This site asks a binder to cover a greasy patch on two helices while accommodating the charges around it. Small alanine and glycine residues lie beside leucine, isoleucine and valine, with acidic side chains and lysines at the margins. The target is a signal transduction histidine kinase dimerisation/phosphoacceptor domain-containing protein from Bacteriovoracaceae. Every structure and binding outcome here is computed, not measured.

Target sequence: MLNSQNEKDLGTQVLVHDINSSLSALQGALEVIKDEWRSNPELVEKILPLTLEKINQLHLQLNNYRNFQHKFPLLKNR

Starting binder, a 73-residue minibinder: MSEEVKESARREIEEFLRRVEGASSEAAKKFAEYLRKKYTKEEILEVARELIMEEEDVDAGFLLVFIIAYLKQ

Here is the predicted structure of the unmutated complex.
Amino acid sequence: MLNSQNEKDLGTQVLVHDINSSLSALQGALEVIKDEWRSNPELVEKILPLTLEKINQLHLQLNNYRNFQHKFPLLKNR
Amino acid sequence: MSEEVKESARREIEEFLRRVEGASSEAAKKFAEYLRKKYTKEEILEVARELIMEEEDVDAGFLLVFIIAYLKQ
Repeated sequence: MLNSQNEKDLGTQVLVHDINSSLSALQGALEVIKDEWRSNPELVEKILPLTLEKINQLHLQLNNYRNFQHKFPLLKNR
Repeated sequence: MSEEVKESARREIEEFLRRVEGASSEAAKKFAEYLRKKYTKEEILEVARELIMEEEDVDAGFLLVFIIAYLKQ
């Protein structure tokens, strides 16, 4: 019982951790953009593509999680 | 900022970017704290802004973003 509940909790915790880590990175980038867009537009032009690529990486992570859930029905019961 | 200080800081940051796997905000924060023992905030920010303009790797770019954000707050 405990191991089964831990497995479901760990899968969710890993997903939440990955999302929070990506959100932290995006928040950091947006804070730099907010502070620098008037004084250093070249920096903002550099950071924006990095931000978009991070969003793309997050989409891939979520798609991998969705595909993992599909392949392993045990995790579908959450 | 002298060119000697700038080159020293740049070398240390470039080594950090090569050493760290992934875009760890905790590693970047600890490294920024280490750099502040040797360099002023303004010196680090100037070099980090220059390096981010050259950086093509997403994870390394975000390590630089974290350094900049941490020092500006």

The binder presents its third and fourth helices and the loop between them. All replacements are in the binder, and each design is compared with the working design, the best one so far.

## Design 1

With Glu54Lys and Phe62Leu introduced, predicted affinity holds steady. Position 54, in helix 3, gives up a marginal contact with the target's Lys46. In helix 4, Phe62 lies against the target's Ala25, Leu50, Thr51 and Lys54; leucine keeps Leu50 and Lys54 and exchanges the others for Ile47. A smaller hydrophobe seems tolerable in this pairing, but neither replacement is kept.

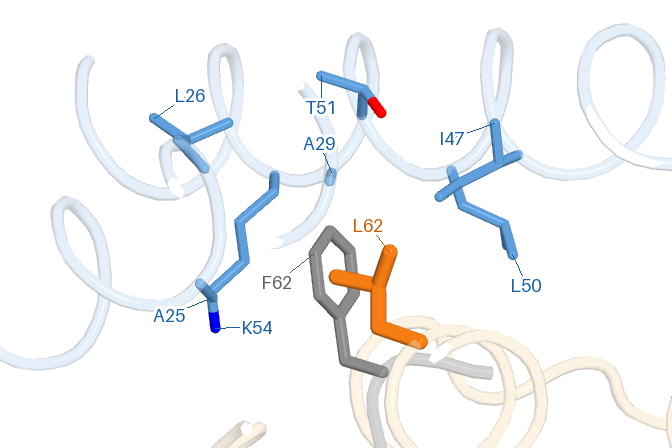
Phe62Leu near the target's Ala25, Ile47, Leu50 and Lys54, with the old side chain gray, the new one orange and target residues blue. Only one of the repeated predictions is pictured each time, with dashes for its possible hydrogen bonds; the discussion ignores those that don't recur across predictions.

## Design 2

Lys72Ser likely makes the binder looser, and no reliable pose emerges. Lys72, late in helix 4, rests against the target's Asp35 and Glu36 and forms a salt bridge with the latter. Serine presumably lacks the reach and charge for this acidic edge, so lysine stays.

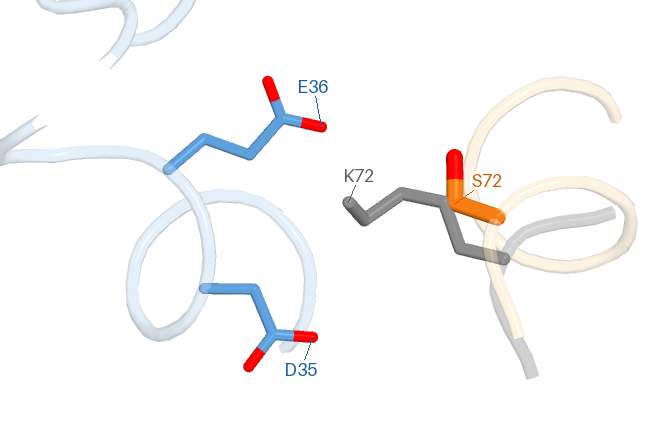
Lys72Ser beside the target's Asp35 and Glu36.

## Design 3

Introducing Ile52Arg and Phe62Gly sharply decreases predicted affinity, leaving the binder's placement uncertain. Ile52, in helix 3, normally meets the target's Leu43, Ile47 and Leu50. Arginine brings charge to that greasy surface, while glycine removes the ring at 62 and may weaken helix 4. Either could be responsible, and both are dropped.

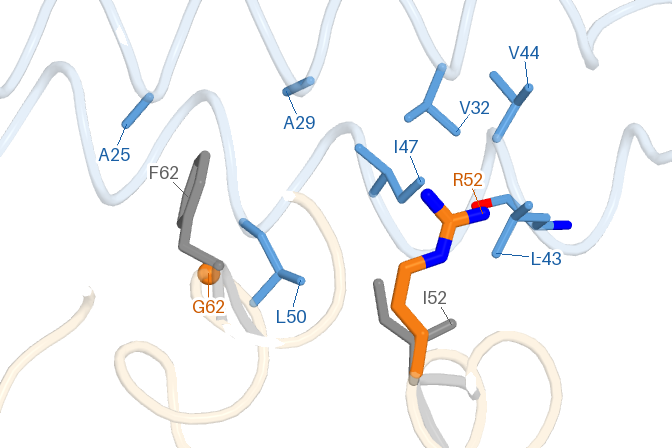
Ile52Arg and Phe62Gly laid onto the earlier pose, near the target's Ala25, Leu43, Ile47 and Leu50.

## Design 4

Where Val65Ile is made, modelled affinity climbs. Both side chains reach from helix 4 to the target's Gly28, Ala29 and Ile47. Since the partners are unchanged, I infer that the extra methylene better fills the shallow space over the small residues. Ile65 enters the working design.

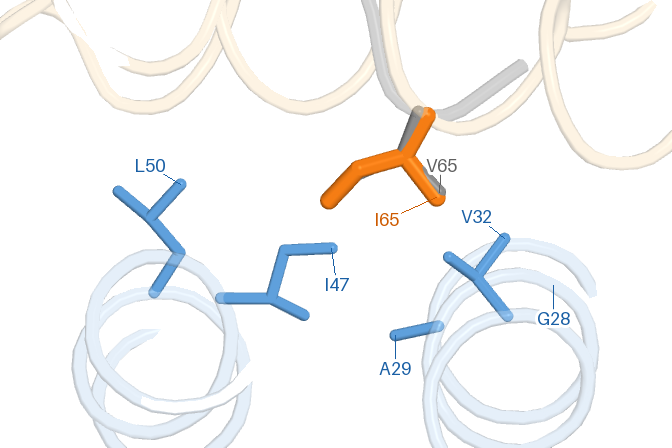
Val65Ile among the target's Gly28, Ala29 and Ile47.

## Design 5

For Arg49Gln with Glu56Gly, predicted binding holds steady. In helix 3, glutamine trades arginine's salt bridge to the target's Glu36 for a hydrogen bond to Asn40, while staying against Leu43. Loop position 56 only grazes the target's Lys46 either way. The salt bridge looks replaceable here, though the pair is not adopted.

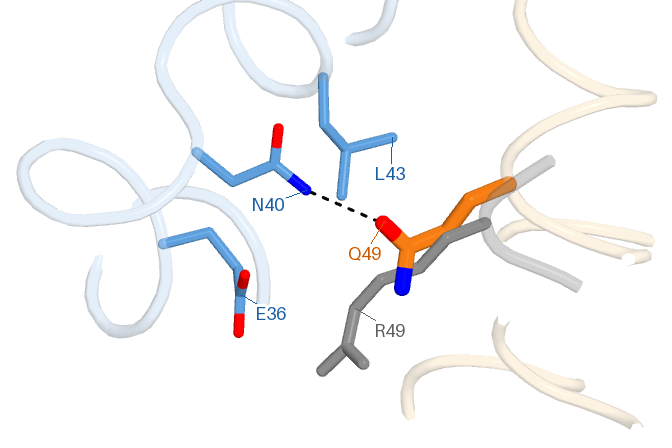
Arg49Gln with the target's Glu36, Asn40 and Leu43.

## Design 6

Met53Lys with Gln73Asn seems to hurt binding in the model. Met53, in helix 3, nestles against the target's Glu42, Leu43 and Lys46. Lysine gains a salt bridge to Glu42 and a backbone hydrogen bond to Lys46 but loses Leu43, and the binder's Glu55 loses its own backbone bond to Lys46. Terminal residue 73 stays peripheral, near the target's Glu31. Lost nonpolar packing may outweigh the new charge pair, though the replacements are not separated. Both are discarded.

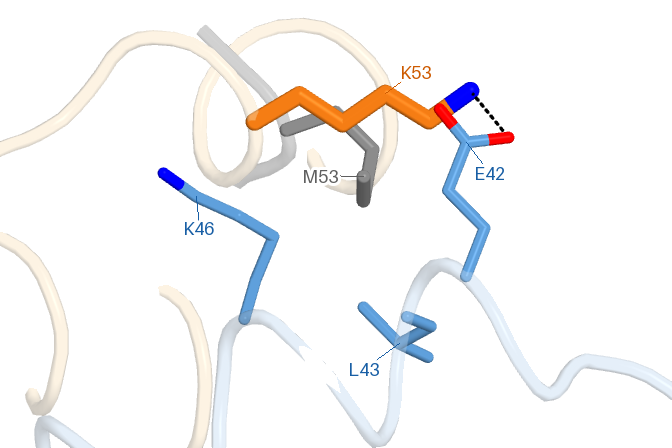
Met53Lys against the target's Glu42, Leu43 and Lys46.

## Design 7

With Ile52Val and Glu56Lys introduced, computed affinity is essentially unchanged. Valine keeps the target's Leu43 but no longer reaches Ile47, and residue 56 still just brushes Lys46 despite its reversed charge. Modest trimming at 52 appears acceptable in this combination. The working design stands.

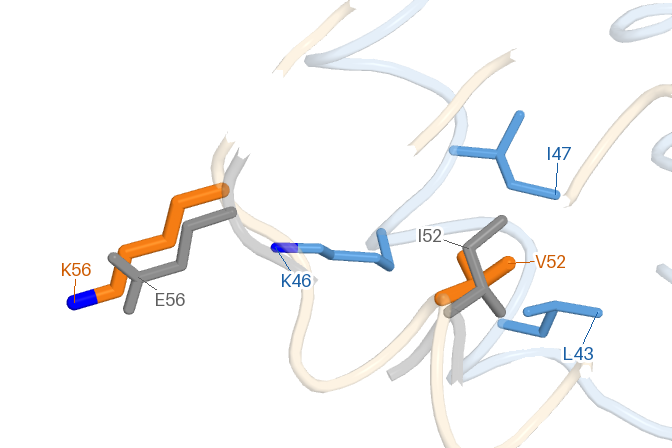
Ile52Val and Glu56Lys near the target's Leu43, Lys46 and Ile47.

## Design 8

Asp59Met likely makes a far looser binder, with no dependable pose. Asp59, early in helix 4, scarcely contacts the target's Lys54, so the contacts don't explain so large a loss. Aspartate might stabilize the start of the helix or complement the nearby positive charge. It is retained.

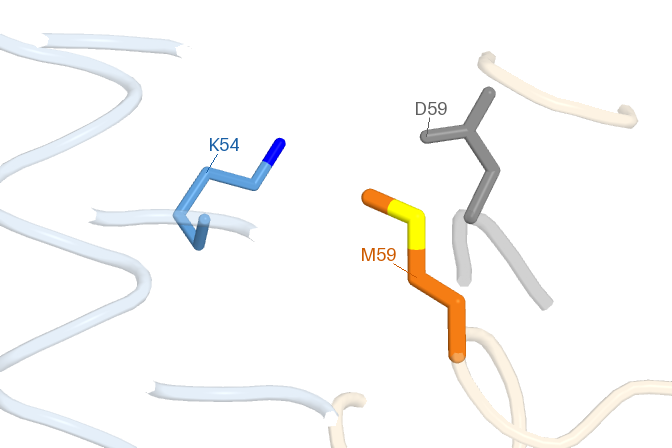
Asp59Met laid onto the earlier pose, near the target's Lys54.

## Design 9

Introducing Phe66Leu leaves predicted affinity about the same. This helix 4 position keeps the target's Ala25 and releases Ser24, while the binder's Phe62 picks up the target's Leu26 and its Ile65 shifts from Gly28 to Leu50. An aromatic ring appears optional here, but Phe66 remains.

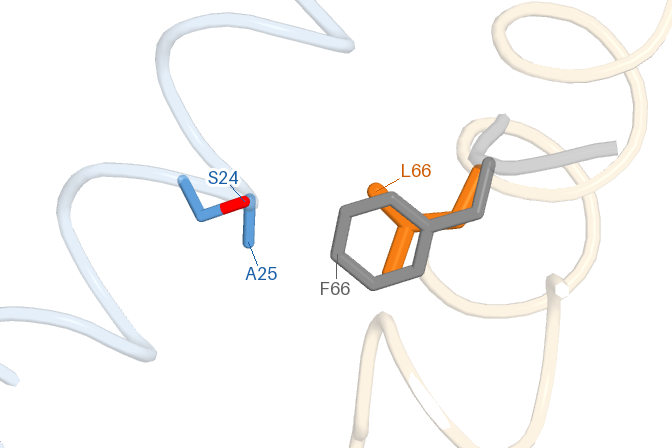
Phe66Leu beside the target's Ser24 and Ala25.

## Design 10

Where Phe62Asp is made, modelled affinity falls steeply and no convincing complex forms. In the working design the ring covers the target's Ala25, Ala29, Leu50, Thr51 and Lys54. A short carboxylate would leave that largely nonpolar surface uncovered and be costly to bury, even near a lysine. The replacement is rejected.

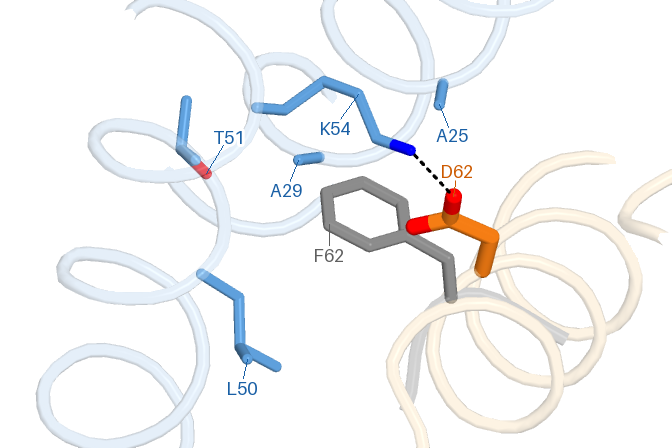
Phe62Asp with the target's Ala25, Ala29, Leu50, Thr51 and Lys54.

## Design 11

For Lys72Arg, computed binding holds steady. The salt bridge moves from the target's Glu36 to Asp35. Taken with the serine result, this suggests that a long, positive side chain matters more than which acid it meets. Lysine is carried forward.

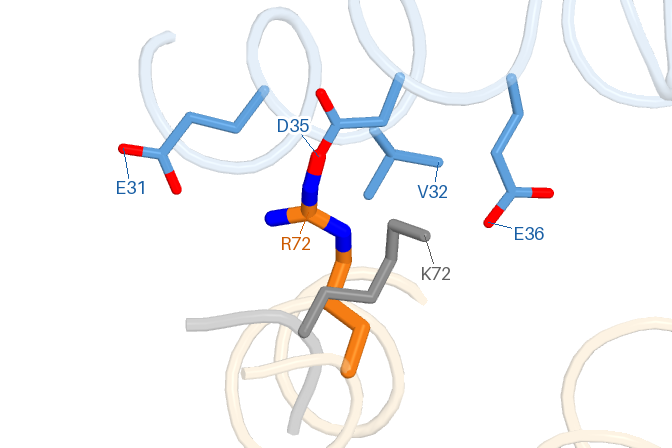
Lys72Arg near the target's Asp35 and Glu36.

## Design 12

Phe62Trp seems to help predicted binding. The indole meets the same target residues as the phenyl ring, Ala25, Ala29, Leu50, Thr51 and Lys54, and probably covers them more fully. The gain comes even though the binder's Ile65 and Phe66 lose the target's Gly28 and Ser24, respectively. Trp62 joins the working design.

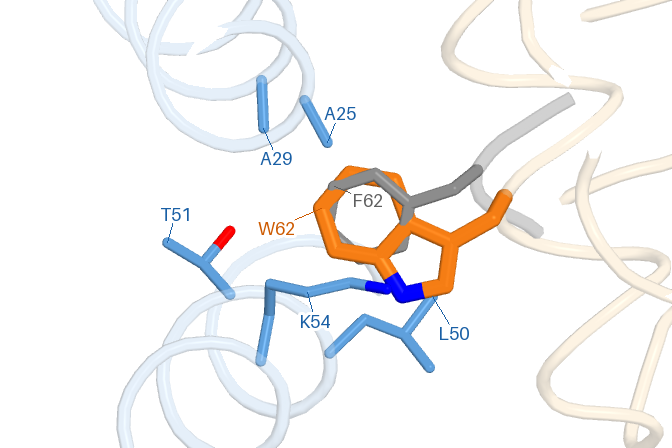
Phe62Trp over the target's Ala25, Ala29, Leu50, Thr51 and Lys54.

## Design 13

With Ile65Trp introduced, predicted affinity drops sharply, and the model cannot place the binder with confidence. Isoleucine fits against the target's Ala29 and Ile47. That space apparently accepts a little more than valine, but an indole may prop the helices apart. Ile65 stays.

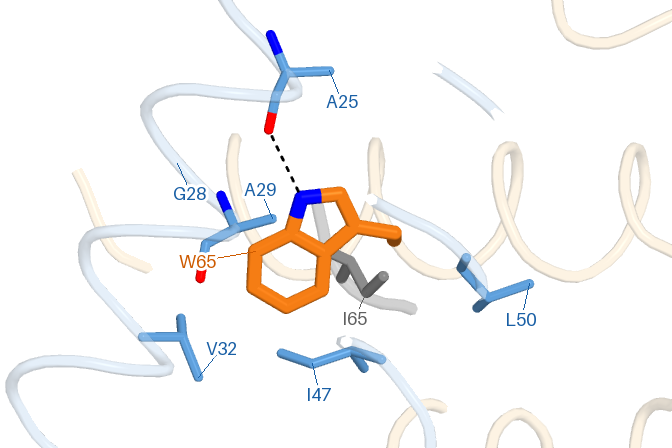
Ile65Trp among the target's Gly28, Ala29, Val32 and Ile47.

## Design 14

Glu55Gln with Ile68Met likely makes the binder tighter. Loop residue 55 keeps its backbone hydrogen bond to the target's Lys46. In helix 4, the longer, flexible methionine retains the target's Val32 and extends to Glu36. Alongside, the binder's Lys72 gains packing against Val32 and a salt bridge to Asp35, and its Ile52 reaches Lys46. Both replacements are adopted, though this comparison cannot divide the credit.

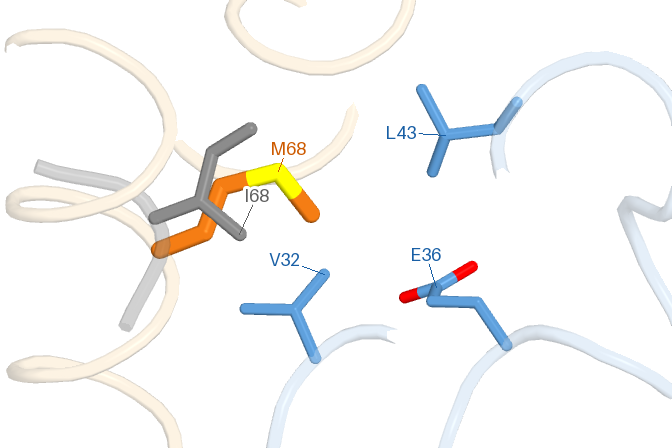
Ile68Met with the target's Val32, Glu36 and Leu43.

## Design 15

Introducing Trp62Leu decreases modelled affinity. Leucine holds only the target's Lys54, abandoning Ala25, Ala29, Leu50 and Thr51, and a new contact between the binder's Val58 and the target's Glu53 does not compensate. Leucine roughly matched phenylalanine in the paired change of design 1, but it seems unable to match the indole's coverage. Trp62 is retained.

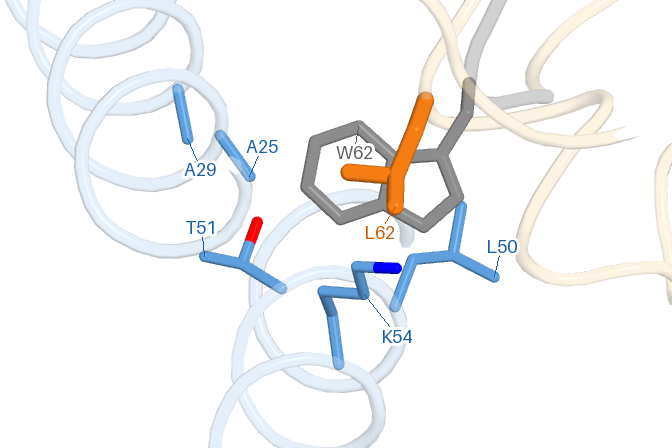
Trp62Leu near the target's Ala25, Ala29, Leu50, Thr51 and Lys54.

## Design 16

Where Gln55Glu is made, predicted affinity is preserved. The hydrogen bond to the target's Lys46 persists, as suits a backbone interaction. Since this reversion costs nothing evident, Met68 probably accounts for the gain in design 14. The working design keeps Gln55.

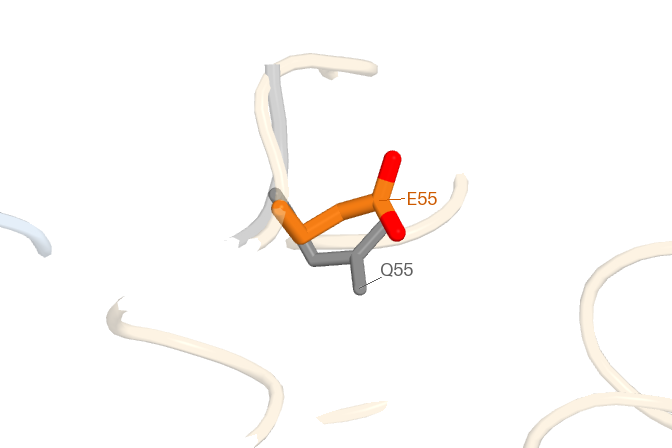
Gln55Glu, with no target residue close enough to be drawn.

## What this target wants

The best binder is design 14, carrying Glu55Gln, Phe62Trp, Val65Ile and Ile68Met. Its interface is confidently modelled, and it is predicted to bind far better than the start.

Final sequence: MSEEVKESARREIEEFLRRVEGASSEAAKKFAEYLRKKYTKEEILEVARELIMEQEDVDAGWLLIFIMAYLKQ

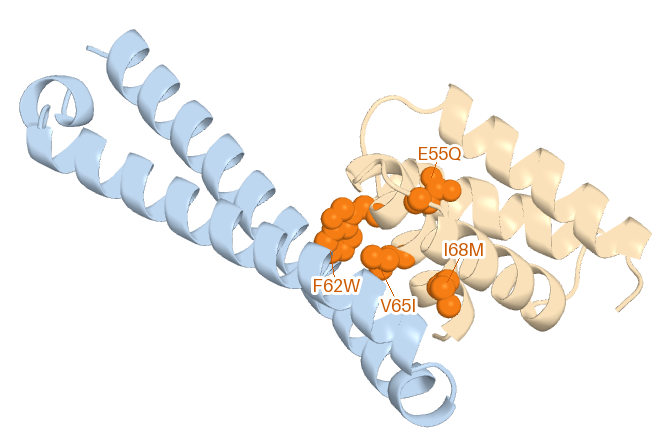
The final complex, with the target pale blue, the binder pale orange and side chains that differ from the start as orange spheres.

The predictions favor a hydrophobic face on the binder's helix 4, sized position by position: a broad tryptophan at 62 over the target's Ala25, Ala29 and Leu50, a medium isoleucine at 65 against Ala29 and Ile47, and probably methionine at 68 across Val32. Binder position 72 needs lysine or arginine for the target's Asp35 and Glu36. On helix 3, nonpolar residues at 52 and 53 appear to suit the target's Leu43, though that evidence comes from paired replacements. Binder positions 49, 55, 56 and 66 look more forgiving.

The models argue against aspartate or a return to leucine at 62, an indole at 65, serine at 72, and trading the packing at 53 for a salt bridge. They also favor keeping Asp59, despite how little it touches the target.